Design review of a minibinder against ribosomal RNA large subunit methyltransferase H

The target is ribosomal RNA large subunit methyltransferase H, a bacterial enzyme that methylates 23S ribosomal RNA.

Target sequence: MMKITILTVGKLGRMVEAQLALDYASRATASGRALALGPVDILEVEARKPGKAAEAEVLRPHLEGAYVVACDEHGKAWKSRAFADHLARLRDDGNRRVVFLIGGADGLDPSILAAANETMAFGVQTWPHALARAMLAEQIYRAATILSGSPYHRD

The starting binder is a helical design of 69 residues: MTKAQRKFAKHQKVREDYMSGKKTVEEAKGEVMDILQSLNKAQLTEFMIMVLKDVLQVNFFWEMMDYGQ

Here is the predicted structure of the unmutated complex.
């Protein structure tokens, strides 16, 4: 069973982005159970001081022992089926935990980016950080449906 | 209607034209990119929330973005 954590800087409370992300994470958890993918959860962290360096300090303890994918606008943009196949590969490689990192409004500190196992993006656009968690959760749900053969995703 | 709502309606129309053959995949990708580039941060968030709530639009959106890499 490979646990998937969306680790994000910032607490969104009742914002629609947060509710969408939780809904897709819940659906991904259900769809992934037979695939040994998940559970999928969202972990919010908040730094006491502003800035990427302070954010990195609160992120870093959560990365220990995980395969780390940092969300960065310059990272790899995946086609949905390729992303699904990649998650399956990470599971088959024996990773017990994958962490997807979403930085705050200013992005991730270079030290976090350098320590990540890989980076990913949602195409070439810069996305609002709060929205990124909902987009990521939807892509993880989509990946689970691709691997299970559910008709949500259409090539 | 907000600008994001008008652009969401445009996104729906672009999908219809693509599915019916009135637009090529390249024309549809260009129009989706034009929509994204026309929106500021708050408008983009409102637009994408509507996309993420609609299975037909989110499927179309990622199809266009998967080819826009």
């Amino acid at each position: 069973m490979m646990k998937i954590t969306i680790l994000t800087v910032g607490k969104l409370g009742r914002m629609v982005e947060a509710q969408l992300a939780l809904d897709y994470a819940s659906r991904a958890t259900a769809s992934g159970r037979a695939l040994a993918l998940g559970p999928v959860d969202i972990l919010e962290v908040e730094a006491r001081k502003p800035g990427k360096a302070a954010e990195a300090e609160v992120l870093r303890p959560h990365l220990e022992g995980a395969y780390v994918v940092a969300c960065d606008e310059h990272g790899k943009a995946w086609k949905s089926r390729a992303f699904a196949d990649h998650l399956a590969r990470l599971r088959d490689d024996g990773n017990r935990r994958v962490v997807f990192l979403i930085g705050g409004a200013d992005g991730l500190d270079p030290s976090i980016l350098a320590a990540a196992n890989e980076t990913m993006a949602f195409g070439v656009q810069t996305w609002p950080h709060a929205l990124a968690r909902a987009m990521l959760a939807e892509q993880i749900y989509r990946a689970a449906t691709i691997l299970s053969g559910s008709p949500y995703h259409r090539d | 209607m907000t600008k994001a709502q008008r652009k969401f309606a445009k996104h729906q129309k672009v999908r219809e034209d693509y599915m019916s053959g009135k637009k090529t995949v390249e024309e549809a990708k260009g129009e989706v990119m034009d929509i994204l580039q026309s929106l500021n941060k708050a408008q983009l968030t409102e637009f994408m929330i509507m996309v993420l709530k609609d299975v037909l639009q989110v499927n179309f959106f990622w199809e266009m973005m998967d080819y826009g890499q």

The site on the target combines helical residues, including L20, L131, M135, E138 and R142, with loops around K79, W127 and the C-terminal Y152 to D155. The binder meets it mainly through its third and fourth helices. All structures and outcomes are computed rather than measured, with binding changes taken from a structure prediction model's rating of each interface. Every swap is in the binder, and each mutant is compared with the parent sequence, the best design up to that point.

With L44F/I49V, predicted affinity falls. F44 reaches beyond target W127 to P128 and L131, but binder L36 and M48 lose their contacts with W127, and the shorter V49 no longer reaches target E17. The ring may crowd its neighbours, though the two swaps cannot be separated.

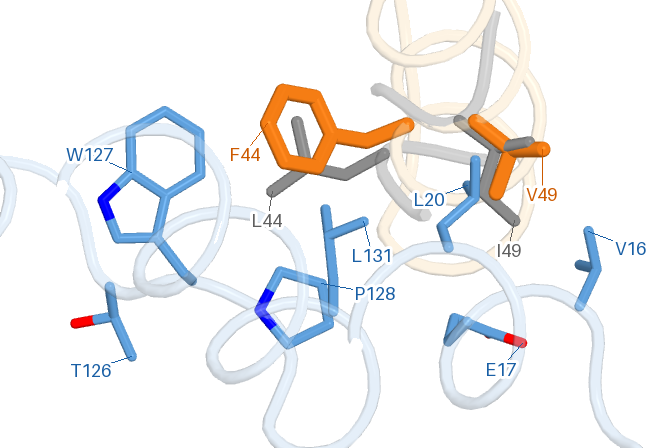
L44F/I49V near target V16, E17, L20, W127, P128 and L131, with old side chains gray, new ones orange and target residues blue. Dashes in these pictures mark polar contacts in a single prediction; some don't hold up in repeat predictions, and the text doesn't count them.

L44K/T45A/K53L is far inferior by the score. K44 trades packing against target W127 for a hydrogen bond to Q125, A45 only grazes target E17, and L53 keeps the contact with target L20. Losing nonpolar cover on the tryptophan is a plausible cost.

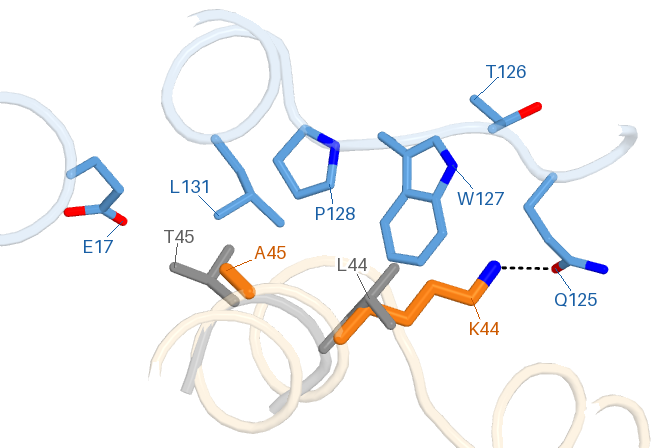
L44K/T45A beside target E17, Q125, W127 and P128.

V55E/L56D raises predicted affinity, and both swaps enter the parent sequence. In the fourth helix, E55 still rests against target Y152, while D56 forms a salt bridge with target R154, which the leucine hardly reached. Binder N59 also engages R154 and binder Y67 meets target W78, although binder D66 loses its packing against target K79. Acidic side chains seem to suit the arginine in this tail.

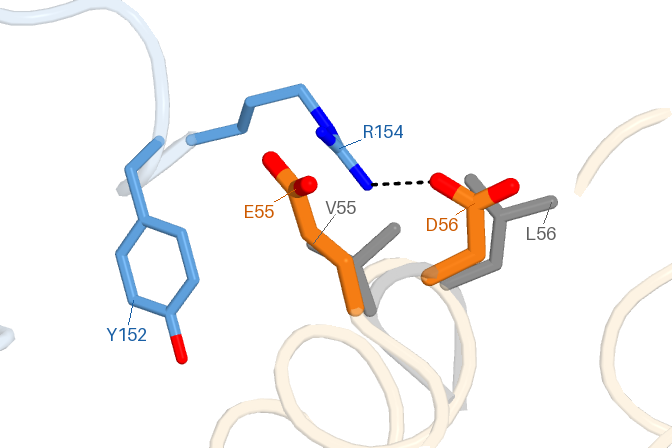
V55E/L56D with target Y152 and R154.

For L44V/F61N/Y67K, predicted affinity decreases. V44 retains target W127 and adds P128, but N61 lets go of W127. K67 gives up the tyrosine's packing against target W78, K79 and F122 and its hydrogen bond to the A121 backbone. Binder M65 now meets W127, apparently too little to replace two aromatic rings.

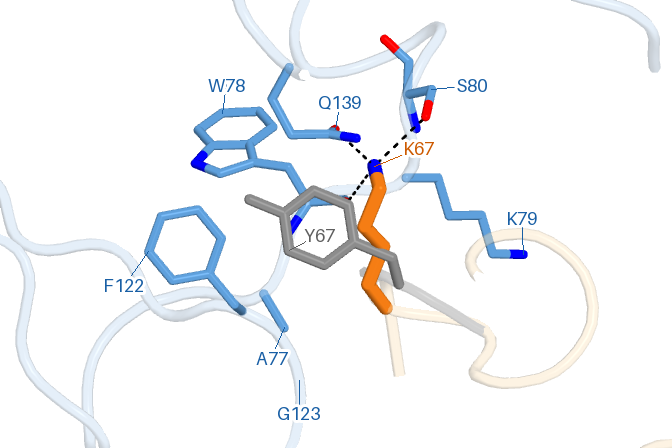
Y67K near target W78, K79 and F122.

M48Q/I49V/Q69M is inferior by the score. Q48 keeps target W127 and L131 and adds M135, while V49 again loses target E17. The terminal M69, unlike the loosely placed glutamine, settles among target F83, M120, F122, L136 and Q139 and makes backbone hydrogen bonds. A polar amide in the hydrophobic surroundings of position 48 may outweigh these gains.

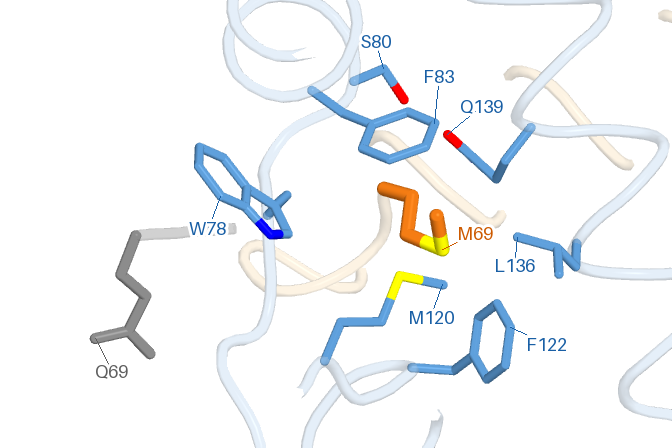
Q69M among target W78, F83, M120, F122 and L136, with the old binder overlaid on the new pose.

With M33I/E55R/Q69M, predicted affinity falls. I33 loses a marginal contact with target Q125, and M69 lies against target F122. R55 keeps target Y152 and adds a hydrogen bond to the P151 backbone. The contacts show no clear loss, but reversing the charge near target R154 could be unfavorable.

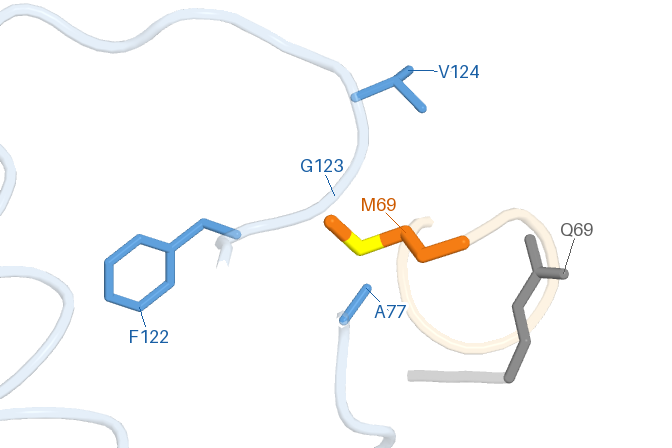
Q69M near target A77 and F122, with the old binder overlaid on the new pose.

K53R/E63Q is superior by the score and is carried forward. Where E63 had no stable partner, Q63 hydrogen bonds to the backbone of target R154 and D155 and lies against D155. Binder W62 gains target R142, while R53 loosens from target L20 and binder Y67 loses its bond to target A121. Removing a negative charge beside the target's acidic terminus is a likely benefit, though neither swap is tested alone.

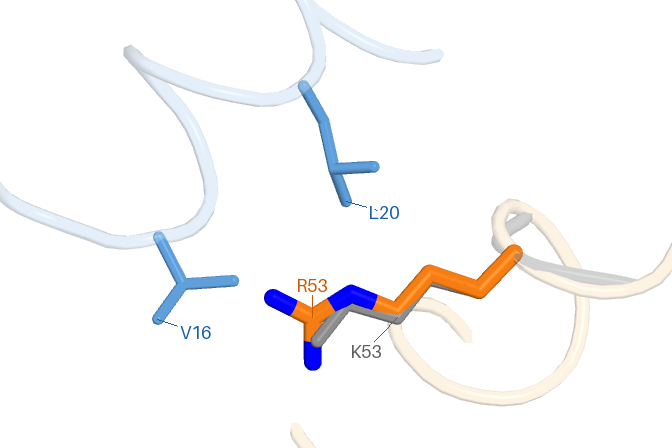
K53R beside target V16 and L20.

In M48I/M65L, predicted affinity decreases. I48 keeps target L131 but exchanges W127 for M135, and L65 moves from the fringe of target F122 to W127. Binder T45 loses target E17, and binder Q63 loses its bond to target R154. Together with the glutamine mutant, this hints that position 48 prefers a flexible, nonpolar chain.

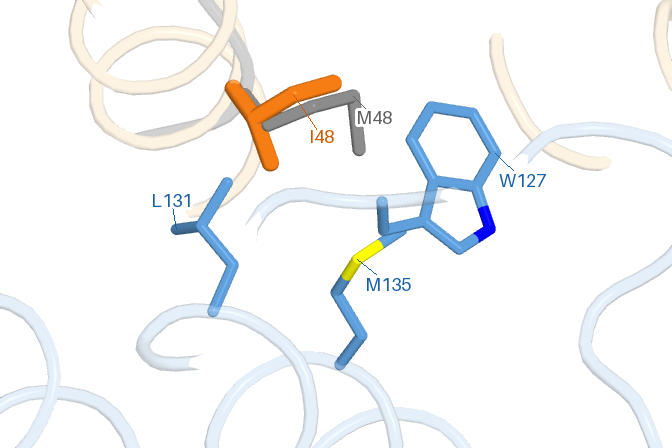
M48I with target W127, L131 and M135.

For L52R/Q69R, predicted affinity falls sharply. Binder L52 sits among target L20, A134, M135 and E138, with its backbone bonded to Y24. Arginine instead lies along target V16 and L20 and bonds to Q19, and the binder shifts its pose. Position 69 stays peripheral, so the likelier cause is a long, charged side chain that cannot fill the leucine's largely nonpolar seat.

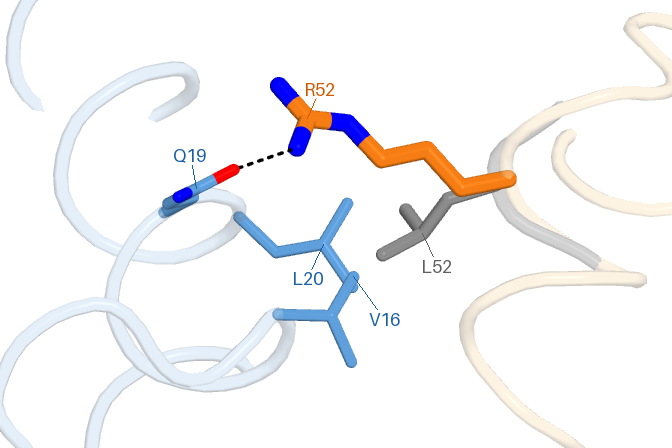
L52R near target V16, Q19 and L20, with the old binder overlaid on the new pose.

M33L/D56E/V58R is far inferior by the score. L33 drifts clear of target Q125, and E56 loses the salt bridge to target R154 despite keeping its charge. Where V58 simply rested against target E138, R58 adds a salt bridge to it and hydrogen bonds to target Y24 and Y152, but also approaches the positive R142. Binder E55 and N59 lose contacts with the target's tail, suggesting that repulsion and crowding outweigh the new bonds.

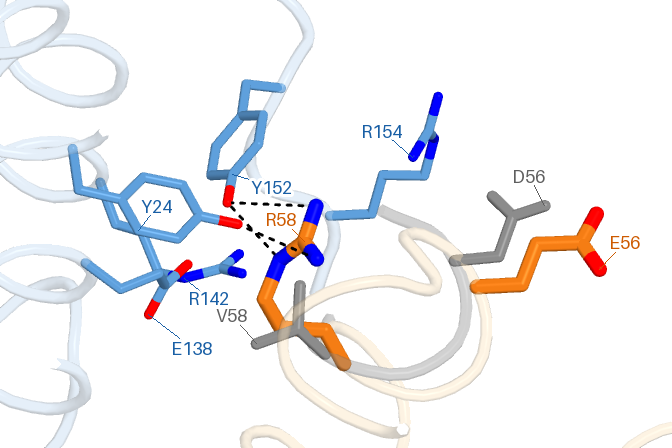
V58R and D56E with target Y24, E138, R142, Y152 and R154.

I49L/L52T/W62H brings a large decrease in predicted affinity. L49 keeps only target V16, and T52 scarcely reaches the surface that leucine filled. H62 hydrogen bonds to target E138 and Q139 but lacks the tryptophan's packing against F122 and M135. All three swaps thin the hydrophobic contact, which probably explains their joint effect.

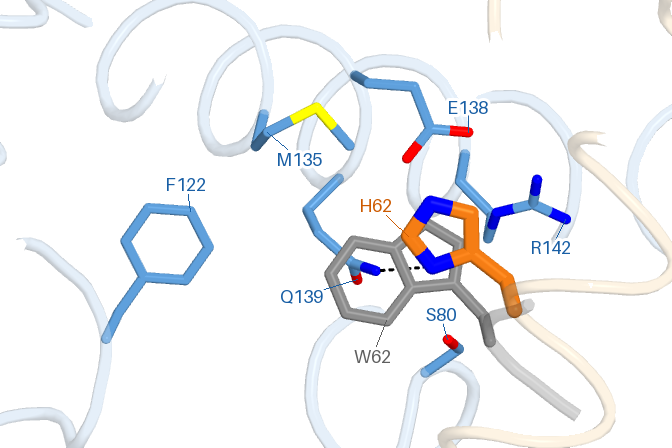
W62H among target F122, M135, E138, Q139 and R142.

With L44M/E55F/G68P, predicted affinity falls. M44 retains target W127, and P68 only brushes target K79. F55 keeps target Y152 but loses the salt bridge that E55 makes to target R154 in this parent sequence, and binder N59 also detaches from R154. A looser hold on the tail may be responsible, as may proline at the helix end.

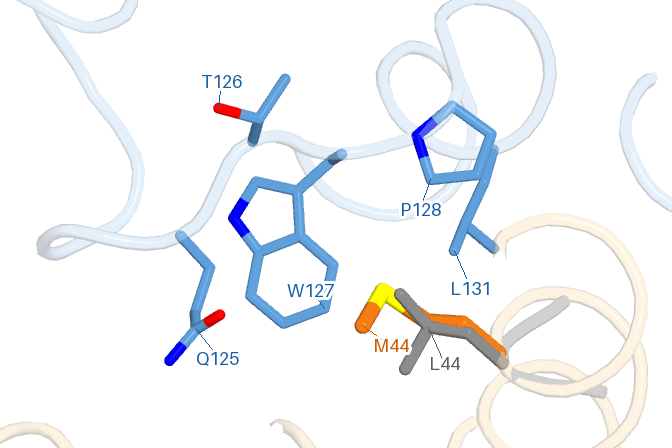
L44M near target W127, P128 and L131.

G68Y/Q69A leaves predicted affinity about the same, and the parent sequence stays. Neither new residue has a stable target contact, and the old pair offered only a glancing one from Q69 to target K79, so there seems little to lose.

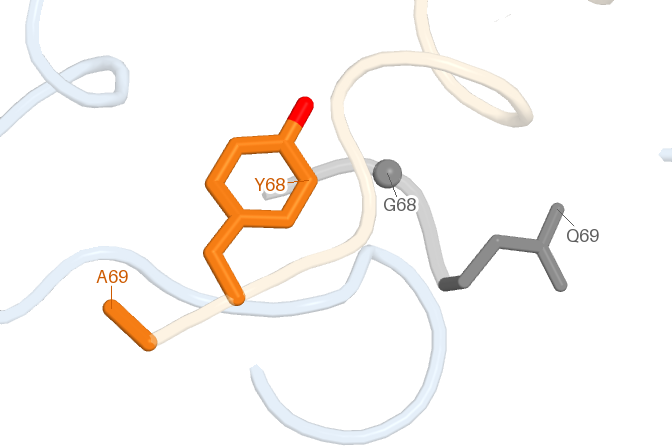
G68Y/Q69A, with the old binder overlaid on the new pose and no target residue close enough to draw.

With V25P/K29F/Q43E, predicted affinity increases, and all three swaps are kept. These positions, in the second and third helices, have no lasting target contact before or after. Elsewhere, binder F61 gains target M135, and binder Q69 gains target A77 and a hydrogen bond to the W78 backbone. An adjustment of the binder's fold is possible, but the local contacts do not explain the gain.

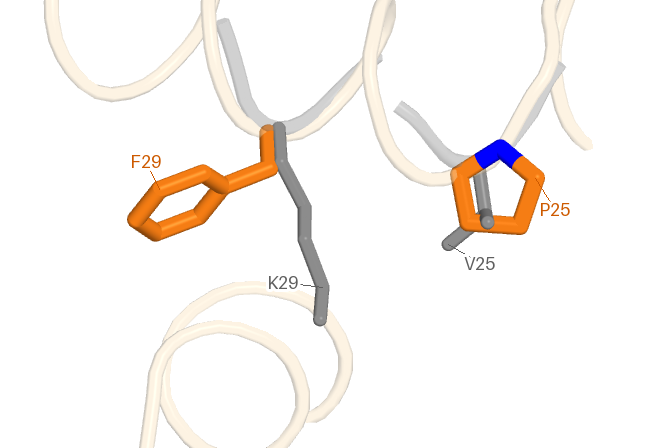
V25P/K29F, with no target residue close enough to draw.

F61L/Q69D is inferior by the score. L61 reaches neither target W127 nor M135, and D69 gives up target A77 and W78 while only skimming K79. Both replacements of binder F61 so far leave the interface, suggesting that the ring's reach matters.

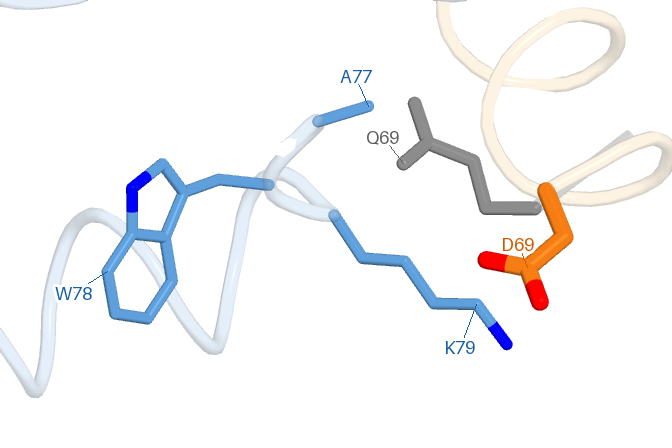
Q69D beside target A77, W78 and K79.

For V58R/D66S, predicted affinity falls steeply. R58 again bonds to target Y24, E138 and Y152 while lying close to R142, and binder E55 and N59 again lose tail contacts. S66 forfeits the aspartate's hydrogen bonds to the side chain and backbone of target S80. Either swap could be costly.

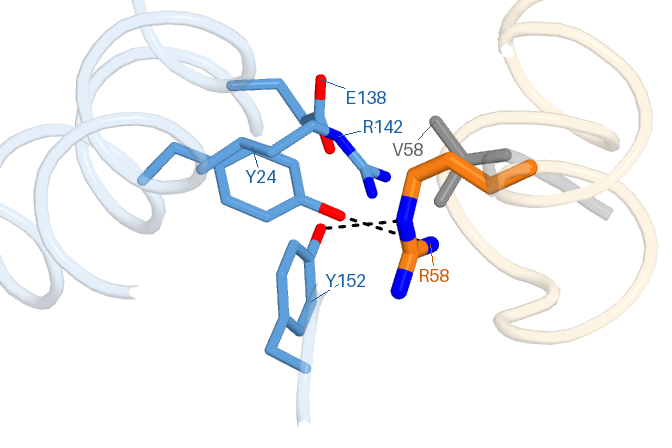
V58R with target Y24, E138, R142 and Y152.

V58Y/D66T is far inferior by the score. Y58 still meets target E138, but binder I49, L52 and F61 lose target E17, A134 and M135, respectively. T66 keeps target K79 without bonding to S80. Since tyrosine is neutral, bulk at position 58 or the missing S80 bonds are the likelier explanations here.

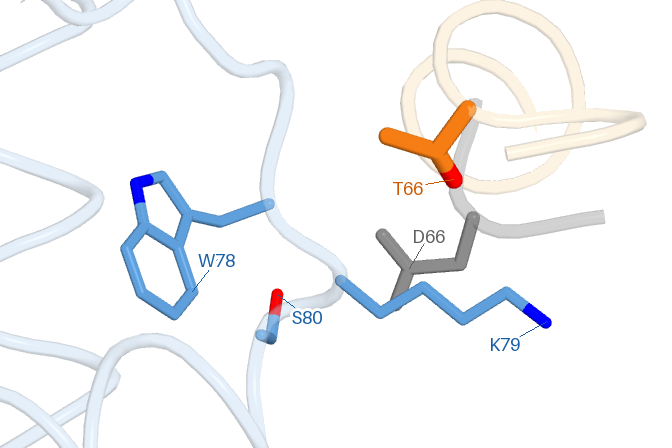
D66T near target W78, K79 and S80.

With N59S/Q63D, predicted affinity decreases. S59 keeps the hydrogen bond to target R142 but switches from the backbone of R154 to that of Y152. D63 loses the glutamine's bonds to target R154 and D155 and returns a negative charge to that region. A new salt bridge from binder E55 to target R27 apparently does not compensate.

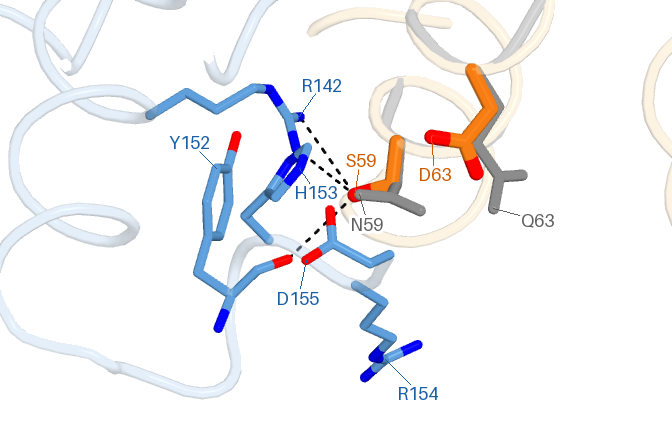
N59S/Q63D with target R142, Y152, R154 and D155.

K7L/R53Q/Q69A is about level with the parent sequence by the score and is not adopted. Position 7 stays off the interface, Q53 sits more firmly against target L20, and A69 keeps target K79 while losing A77 and W78. These positions may be tolerant, or small effects may cancel.

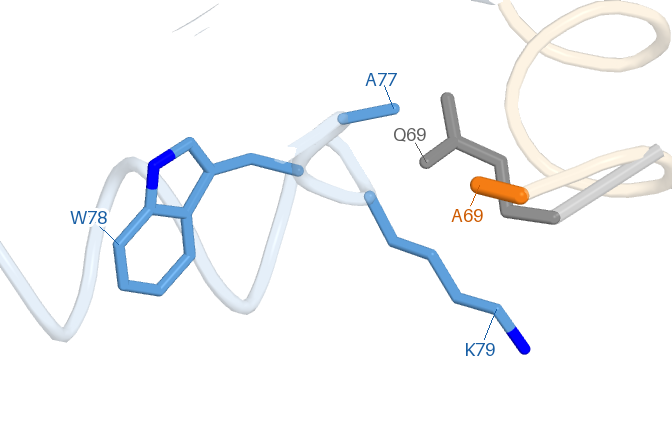
Q69A beside target A77, W78 and K79.

The best design overall carries V25P/K29F/Q43E/K53R/V55E/L56D/E63Q. Its predicted affinity is far above that of the starting binder, and its interface is modelled with confidence.

Final sequence: MTKAQRKFAKHQKVREDYMSGKKTPEEAFGEVMDILQSLNKAELTEFMIMVLRDEDQVNFFWQMMDYGQ

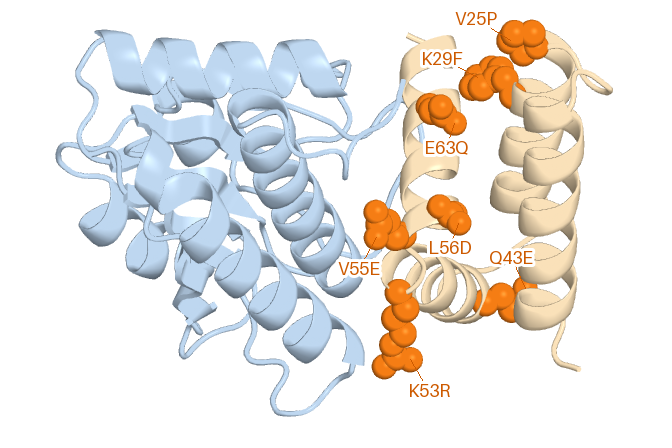
The whole final complex, with the target pale blue, the binder pale orange and side chains that differ from the start as orange spheres.

The predictions favor a hydrophobic centre with well-fitted polar contacts around it, though every mutant combines swaps, so preferences at single positions are inferences. Binder L36, L44, M48 and F61 cover target W127, best with leucine at 44, methionine at 48 and an aromatic ring at 61. Binder I49 and L52 supply aliphatic packing around target L20, while the large ring of binder W62 spans target F122 and M135 and bonds to E138. Binder position 58 does best small and nonpolar.

At the edges, the predictions favor binder E55 and D56 near target R154, the neutral amides N59 and Q63 against the backbone of the target's tail, and D66 bonded to target S80. Binder positions 7, 53, 68 and 69 appear more forgiving. The changes to avoid are polar or charged residues in the hydrophobic centre, smaller side chains at 61 or 62, bulky ones at 58, an acid at 63 and loss of the aspartate at 66. New contacts are not expected to help when they displace these.